Substitutions in an antibody Fv against CutA

The target is the divalent cation tolerance protein CutA from Euryarchaeota.

Target sequence: MESDEHNQVVVVFCTVPSGSAHTIAGELLDKHLAACVNIFPVRSMYRWEGSLCDDSEDLLIIKTCAGKSSLLTEVLVSIHPYAVPEVLCLPVQGGFSGYLSWVVGEVYPAHSNS

Starting heavy chain (HC) and light chain (LC), each numbered sequentially: VH: EVQLVQSGAEVKKPGASVKVSCKASGYTFLHYEIYWVRQAPGQGLEWIGEIIPINGVTNFNEKFKSRATLTVDTSTSTAYLELSSLRSEDTAVYYCARMLVDSYWGQGTLVTVSS VL: DIQMTQSPSSLSASVGDRVTITCKASQNKRMAVAWFQQKPGKAPKGLIRSTSTLESGVPSRFSGSGSGTDFTLTISSLQPEDFATYYCQQYASVPSTFGQGTKVEIK

Here is the predicted structure of the unmutated complex.
């Protein structure tokens, strides 16, 4: 793996309303902004405008590279059903090198034509 | 280019069922939900429901849930809406759409329900 | 269910006018909204998603804004091709719901 700051694998958390996860994940994969998106059903408790809320949502666990994280955030915000979406980027301290290399390769694909 | 091409107009009697098809092309069908929306004559847009093509999971407007069935055929990249127990108020143009990113809409299918 | 109420239901305007259409949600569910244009006999065409993001190929004279329950579509300088009916949509809460429409007519 050619490792530099842009190739650092990161994980991005993004919650979405139920029913939006598949299209959002699909867009990220099609644009090579992510290698993998786990879609995990969650129950969310939070306060909003003075009220306690309890919702069923989906959590996207997005595997990508640091060099793509700003564009990923812009794209997520531009398509997100919420006005103020959760988009949190977490560094990856380490992992199985085969998986990390696979992520880099999916996010930075070689040219498909020779 | 992304295209959604729907089946032709239908005329039905009350109590019958109708099945509208929506053939998708120009994108990865499995990656994007298909939405169904209808528009009665002179009226606004009404969301019916949505389907996730890769696993067949659906969400419905409760108004339609007992009468509507959404399916996909992934081998032909085609989505289907079936609406049963038709009434005259079901007369509308039915659209399939892909939304959230740039939106793409089918041309619409007029379903007329008349006694 | 979230009701989306558009104002006005219709308006008349001249080419070059600034046009503002509002959309109000019955409850604040942390939503962004989308805006669509529809001409008679045609499918809707997307203009704006996520309250303020223009879809590809949409002219920059269209803009969207708003938060909470109050959302606005603005056409900064109306063109002849902009005479149509406009709809807002919320898609953060099931069922997704549309406004009743605003017809923009030439005069």
């Amino acid at each position: 793996m050619e490792s530099d700051e842009h190739n650092q694998v990161v994980v991005v958390f993004c919650t979405v309303p139920s029913g939006s996860a598949h299209t959002i994940a699909g867009e990220l994969l099609d644009k090579h902004l992510a290698a993998c998106v786990n879609i995990f059903p969650v129950r969310s408790m939070y306060r909003w405008e003075g009220s306690l809320c309890d919702d069923s949502e989906d959590l996207l666990i997005i595997k990508t590279c640091a060099g793509k994280s700003s564009l990923l955030t812009e794209v997520l915000v531009s398509i997100h059903p919420y006005a103020v979406p959760e988009v949190l980027c977490l560094p990856v301290q380490g992992g199985f090198s085969g998986y990390l290399s696979w992520v880099v390769g999916e996010v930075y694909p070689a040219h498909s034509n020779s | 280019e992304v295209q959604l091409v729907q089946s032709g107009a239908e005329v039905k009697k009350p109590g019958a069922s109708v099945k509208v098809s929506c053939k998708a092309s120009g994108y990865t069908f499995l990656h994007y939900e298909i939405y169904w929306v209808r528009q009665a004559p002179g009226q606004g847009l009404e969301w019916i429901g949505e389907i996730i093509p890769i696993n067949g999971v659906t969400n419905f407007n409760e108004k339609f849930k007992s009468r509507a069935t959404l399916t996909v055929d992934t081998s032909t990249s085609t989505a289907y809406l079936e609406l049963s127990s038709l009434r005259s108020e079901d007369t509308a143009v039915y659209y399939c759409a892909r939304m959230l990113v740039d939106s793409y809409w089918g041309q619409g299918t007029l379903v007329t329900v008349s006694s | 269910d979230i009701q989306m109420t558009q104002s006005p239901s219709s308006l008349s305007a001249s080419v070059g006018d600034r046009v503002t259409i509002t959309c109000k949600a019955s409850q604040n569910k942390r939503m962004a909204v989308a805006w669509f244009q529809q001409k008679p006999g045609k499918a809707p065409k997307g203009l704006i998603r996520s309250t303020s993001t223009l879809e590809s190929g949409v002219p920059s004279r269209f803009s969207g804004s708003g938060s909470g329950t109050d959302f606005t579509l603005t056409i900064s300088s109306l063109q002849p091709e902009d005479f149509a009916t406009y709809y807002c949509q919320q898609y953060a809460s099931v069922p997704s719901t549309f406004g009743q429409g605003t017809k923009v007519e030439i005069k």

Every structure, gain, loss and neutral result here is a computational estimate, not a measurement.

LC R30, in CDR-L1, forms salt bridges with CutA's D55 and E57, lies against its W48, and hydrogen-bonds to its Y46, Y82 and A83 backbone. What does LC R30I do? It ranks far worse than the start. The variant cannot be placed reliably, but isoleucine presumably lacks the reach and polarity to serve this aromatic, acidic patch.

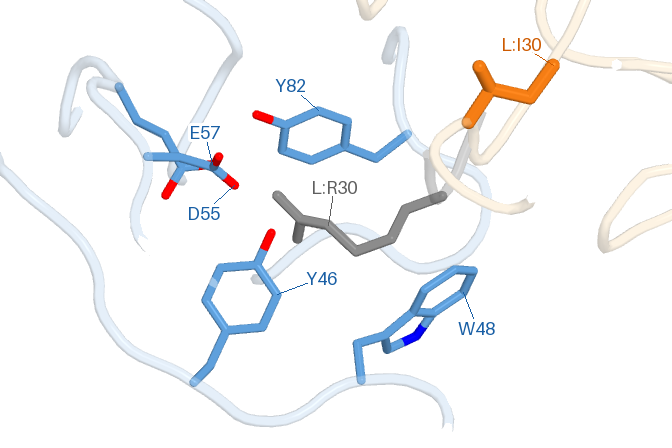
LC R30I overlaid on the earlier pose, with the old side chain gray, the new one orange, and CutA's Y46, W48, D55, E57 and Y82 blue. Throughout, dashed lines are the polar contacts of just the one model drawn; the discussion ignores those that don't recur across predictions.

HC H31, in CDR-H1, touches CutA's G26 and hydrogen-bonds to its D30, while LC A32, in CDR-L1, shares a backbone hydrogen bond with its P81. How does HC H31Y/LC A32L fare? The pair ranks worse. Tyrosine adds contact with CutA's L29, and leucine with its P81, Y82 and A83, but hydrogen bonds to its D30 and H80 disappear. These may outweigh the added packing, though neither substitution can be blamed alone.

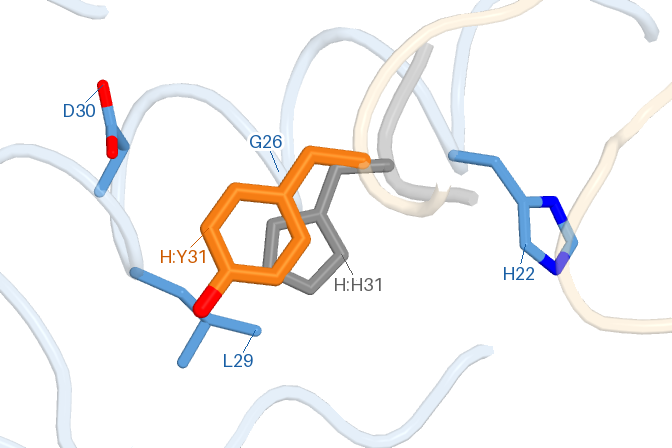
HC H31Y with CutA's H22, G26, L29 and D30.

LC T53, in CDR-L2, rests against CutA's S78. What happens when LC T53V trades its hydroxyl for a methyl? The result is a predicted gain, making this the best design so far. Valine touches the same serine, so the contacts offer no clear explanation.

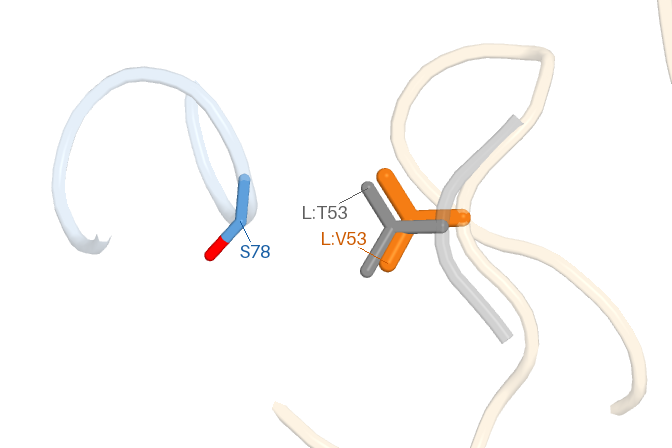
LC T53V beside CutA's S78.

HC I52, in CDR-H2, meets CutA's H22, and LC Y91, in CDR-L3, meets its P81. What comes of shrinking both with HC I52T/LC Y91I? The design ranks better, and both substitutions are carried forward. Each new residue keeps its partner, and LC S50 gains contact with CutA's S78. Smaller side chains may let the surfaces settle together, but their separate contributions are unknown.

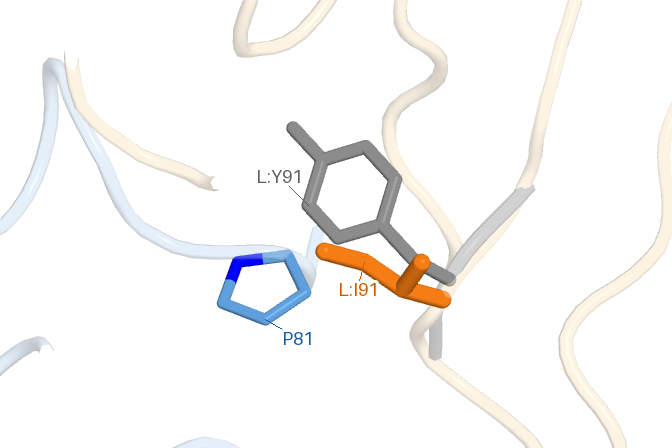
LC Y91I beside CutA's P81.

LC I91 now lies against CutA's P81. Does trimming it with LC I91A matter? The ranking hardly moves, and isoleucine stays. Alanine only grazes CutA's P17, S20 and P81, suggesting that close packing here contributes little.

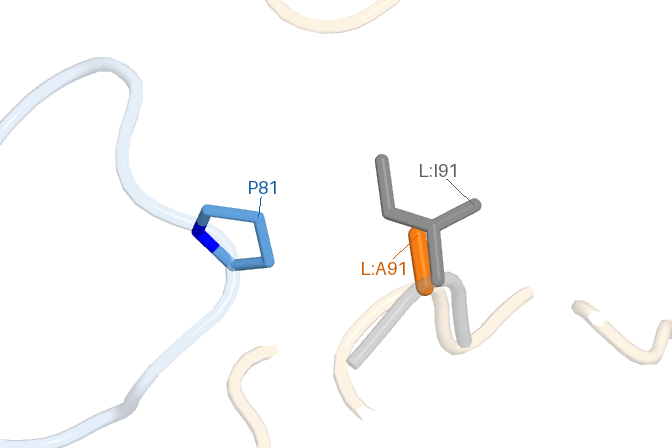
LC I91A beside CutA's P81.

HC Y32, in CDR-H1, covers T23, G26, E27 and D30 on a CutA helix, hydrogen-bonding to both acids. What follows from HC Y32N? It brings a predicted loss. Asparagine merely brushes CutA's T23, and contacts elsewhere with its S78 and I79 go. Although asparagine can donate hydrogen bonds, it is probably too short to reach the acids.

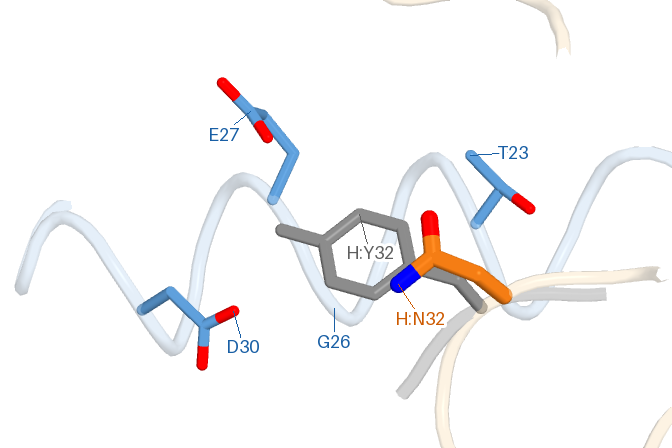
HC Y32N with CutA's T23, G26, E27 and D30.

LC V94, in CDR-L3, scarcely reaches CutA's S18. What does an extra carbon do in LC V94L? This variant ranks better and becomes the best design so far. Leucine settles against that serine, its added length apparently closing a small gap.

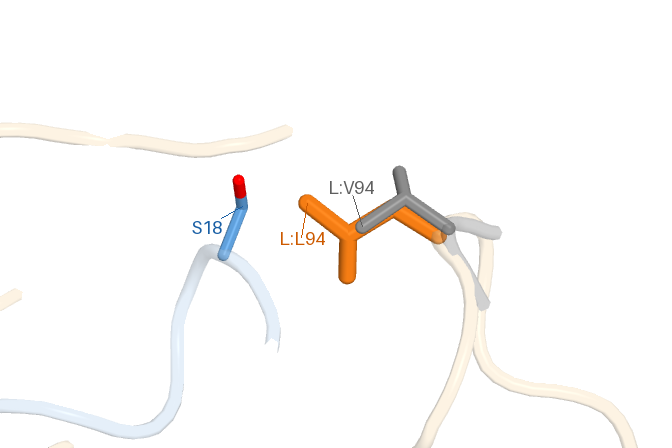
LC V94L beside CutA's S18.

LC M31, in CDR-L1, skims CutA's P81, Y82 and A83. Does a branched side chain, LC M31L, make a difference? The effect is neutral, so methionine remains. Leucine's contact is just as faint, which may be why, although LC A32 now leans on CutA's P81.

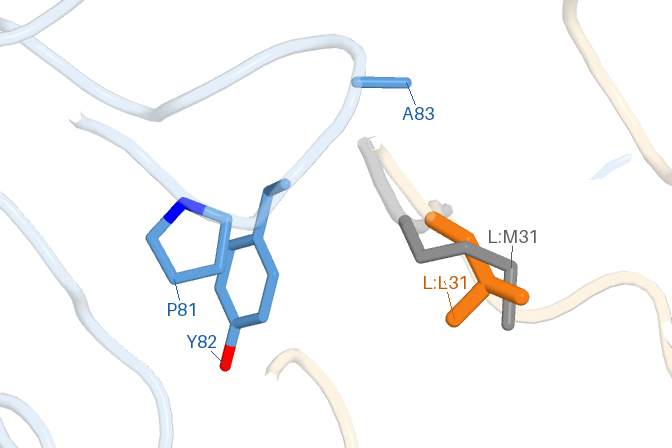
LC M31L with CutA's P81, Y82 and A83.

HC L100, in CDR-H3, sits against CutA's S20, T23 and P81. What if HC L100I moves its branch point? It ranks about level and is not kept. Isoleucine trades CutA's P81 for I24, while LC I91 picks up the proline, plausibly an even exchange.

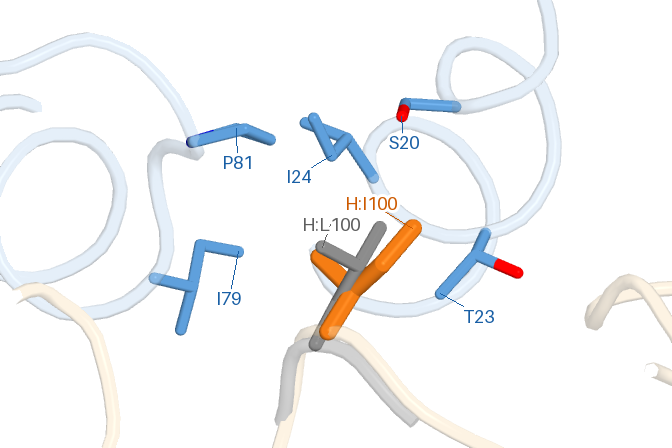
HC L100I with CutA's S20, T23, I24, I79 and P81.

HC I54, in CDR-H2, makes glancing contact with CutA's H22. How does HC I54A compare? There is no appreciable change, and isoleucine stays. Alanine also grazes the histidine, so the larger side chain seems to add little.

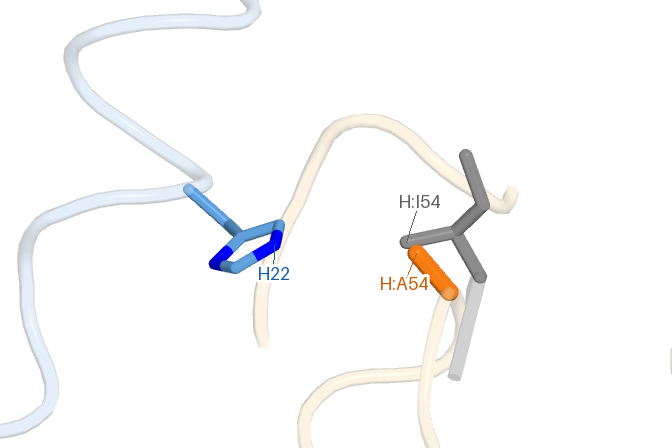
HC I54A beside CutA's H22.

What about HC I54A/LC M31L, altering the light contacts with CutA's H22 and its P81 to A83 together? This trial also ranks about the same, and neither is adopted. Both residues remain marginal, and LC A32 again meets CutA's P81, with no sign that the substitutions reinforce each other.

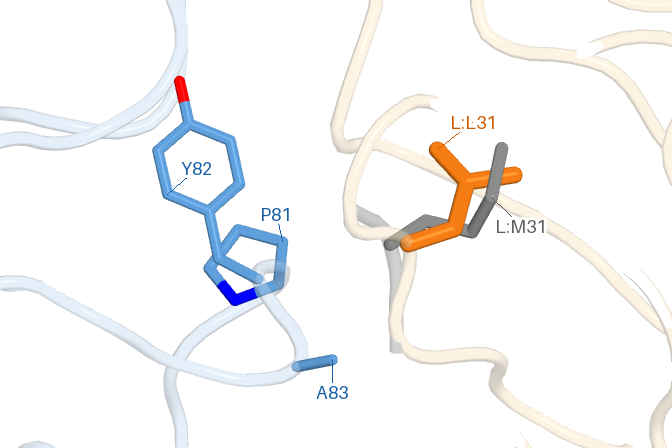
LC M31L, from the paired trial, with CutA's P81, Y82 and A83.

And HC L100I/LC M31L, where the old leucine presses on CutA's P81 and the methionine brushes it? The ranking holds steady, leaving the best design so far in place. Isoleucine again shifts to CutA's I24 while LC A32 meets its P81, so packing appears simply to be redistributed.

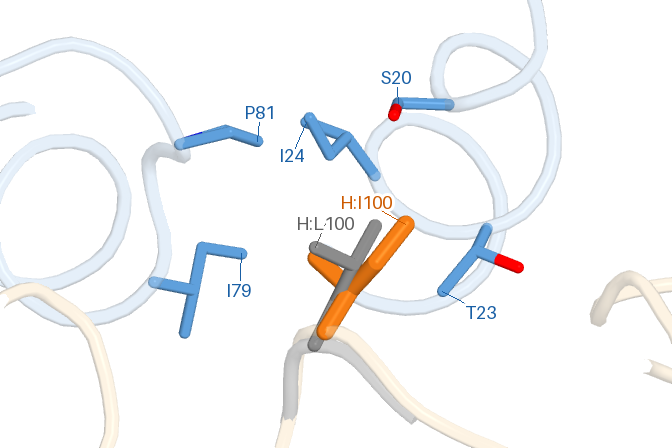
HC L100I, from the paired trial, with CutA's S20, T23, I24, I79 and P81.

HC E33, in CDR-H1, hydrogen-bonds to the backbone of CutA's H22 and T23, and to that threonine's side chain. Where does HC E33Y land? It produces a large predicted loss. Tyrosine makes backbone hydrogen bonds along CutA's G19 to H22 and adds packing, but the bond to the threonine side chain goes, as does HC E50's contact with the glycine. A carboxylate probably suits the exposed amides at the start of this helix better than a bulky neutral ring does.

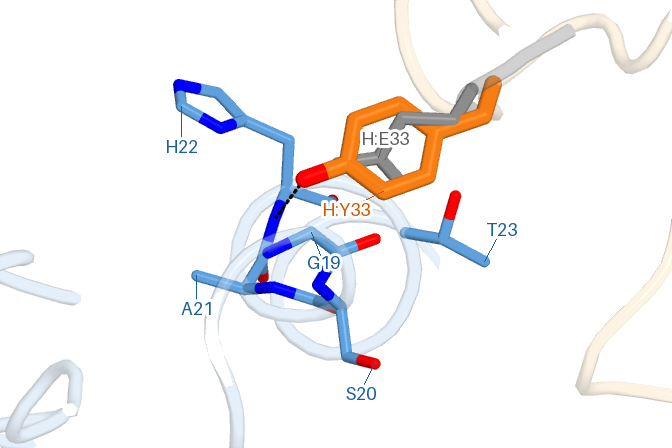
HC E33Y with CutA's G19, S20, A21, H22 and T23.

With LC L94 present, LC I91 only skims CutA's P17, S20 and P81. How does LC I91A fare in this setting? Again it is neutral and not retained. Alanine skims the same residues, while HC L100 and LC A92 lose contact with the proline, apparently at little cost.

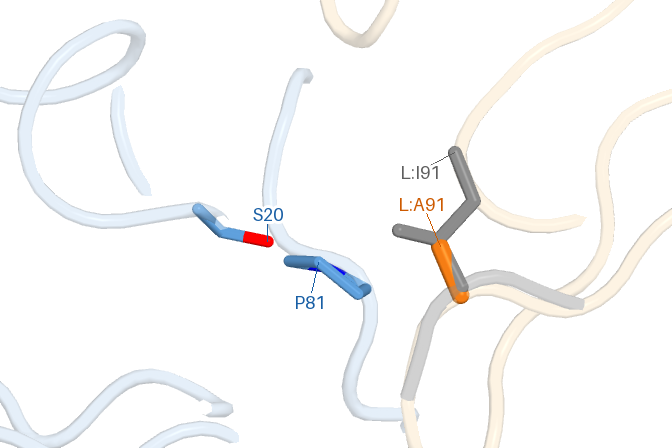
LC I91A with CutA's S20 and P81.

LC A92, in CDR-L3, touches CutA's P81 and Y82. What does adding a hydroxyl through LC A92S do? The two designs rank alike, and alanine stays. Serine keeps only the tyrosine contact, while LC A32 takes up the proline, perhaps compensating.

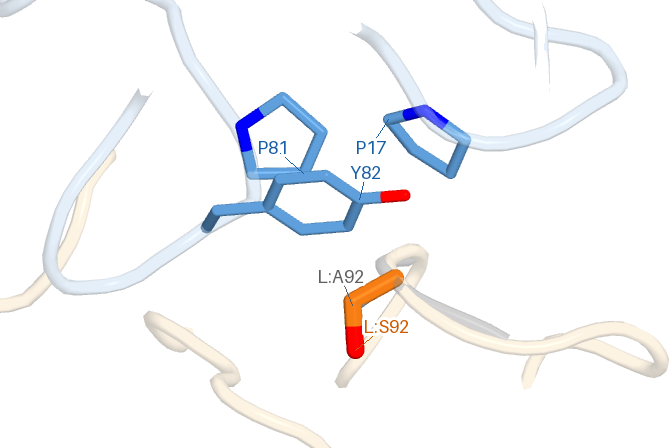
LC A92S with CutA's P17, P81 and Y82.

HC L100 still rests on CutA's S20, T23 and P81. What happens with a polar ring, HC L100H? The variant ranks worse. Histidine keeps the first two contacts and hydrogen-bonds to the serine, but leaves the proline. Since isoleucine also left it without penalty, the likelier cause is the ring's shape or the cost of burying polar atoms.

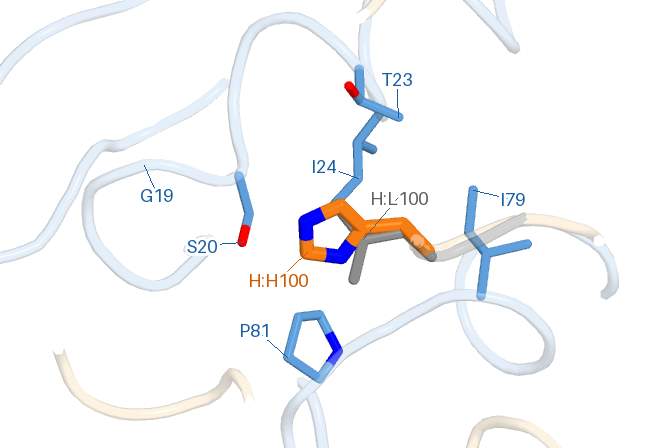
HC L100H with CutA's G19, S20, T23, I24, I79 and P81.

The best design overall carries HC I52T and LC T53V/Y91I/V94L. It ranks far better than the start, and its interface is predicted with confidence.

Final sequences: VH: EVQLVQSGAEVKKPGASVKVSCKASGYTFLHYEIYWVRQAPGQGLEWIGEITPINGVTNFNEKFKSRATLTVDTSTSTAYLELSSLRSEDTAVYYCARMLVDSYWGQGTLVTVSS VL: DIQMTQSPSSLSASVGDRVTITCKASQNKRMAVAWFQQKPGKAPKGLIRSTSVLESGVPSRFSGSGSGTDFTLTISSLQPEDFATYYCQQIASLPSTFGQGTKVEIK

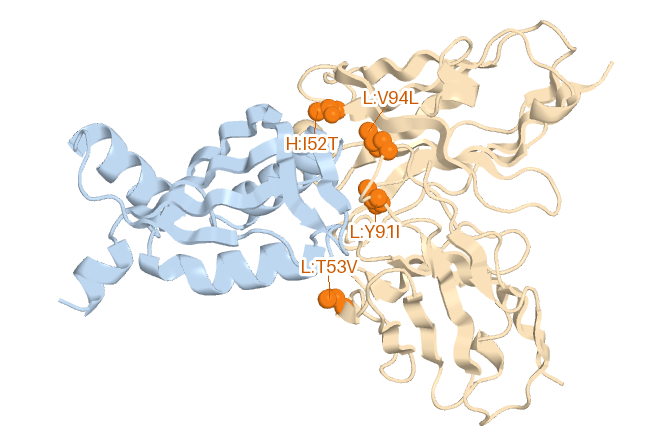
The final complex, with CutA pale blue, the antibody pale orange, and side chains that differ from the start as orange spheres.

What, then, does CutA want from a binder? Along its helix from S20 to D30, the predictions favor glutamate at HC 33, a long hydrogen-bonding tyrosine at HC 32, and a branched hydrophobic residue at HC 100, with HC H31 also bonding to CutA's D30. They favor arginine at LC 30, which in the final model lies against CutA's Y46 and W48 without the initial salt bridges, so charge may not be its whole value. LC A32, R49 and S50 hold the target's backbone between S78 and P81.

Around these positions, the predictions favor valine at LC 53, leucine at LC 94, and the smaller pair HC T52 and LC I91, while HC 54 and LC 31, 91 and 92 tolerate some variation. They argue against isoleucine at LC 30, asparagine at HC 32, tyrosine at HC 33, histidine at HC 100, and enlarging HC 31 and LC 32 together, even where such substitutions create new contacts.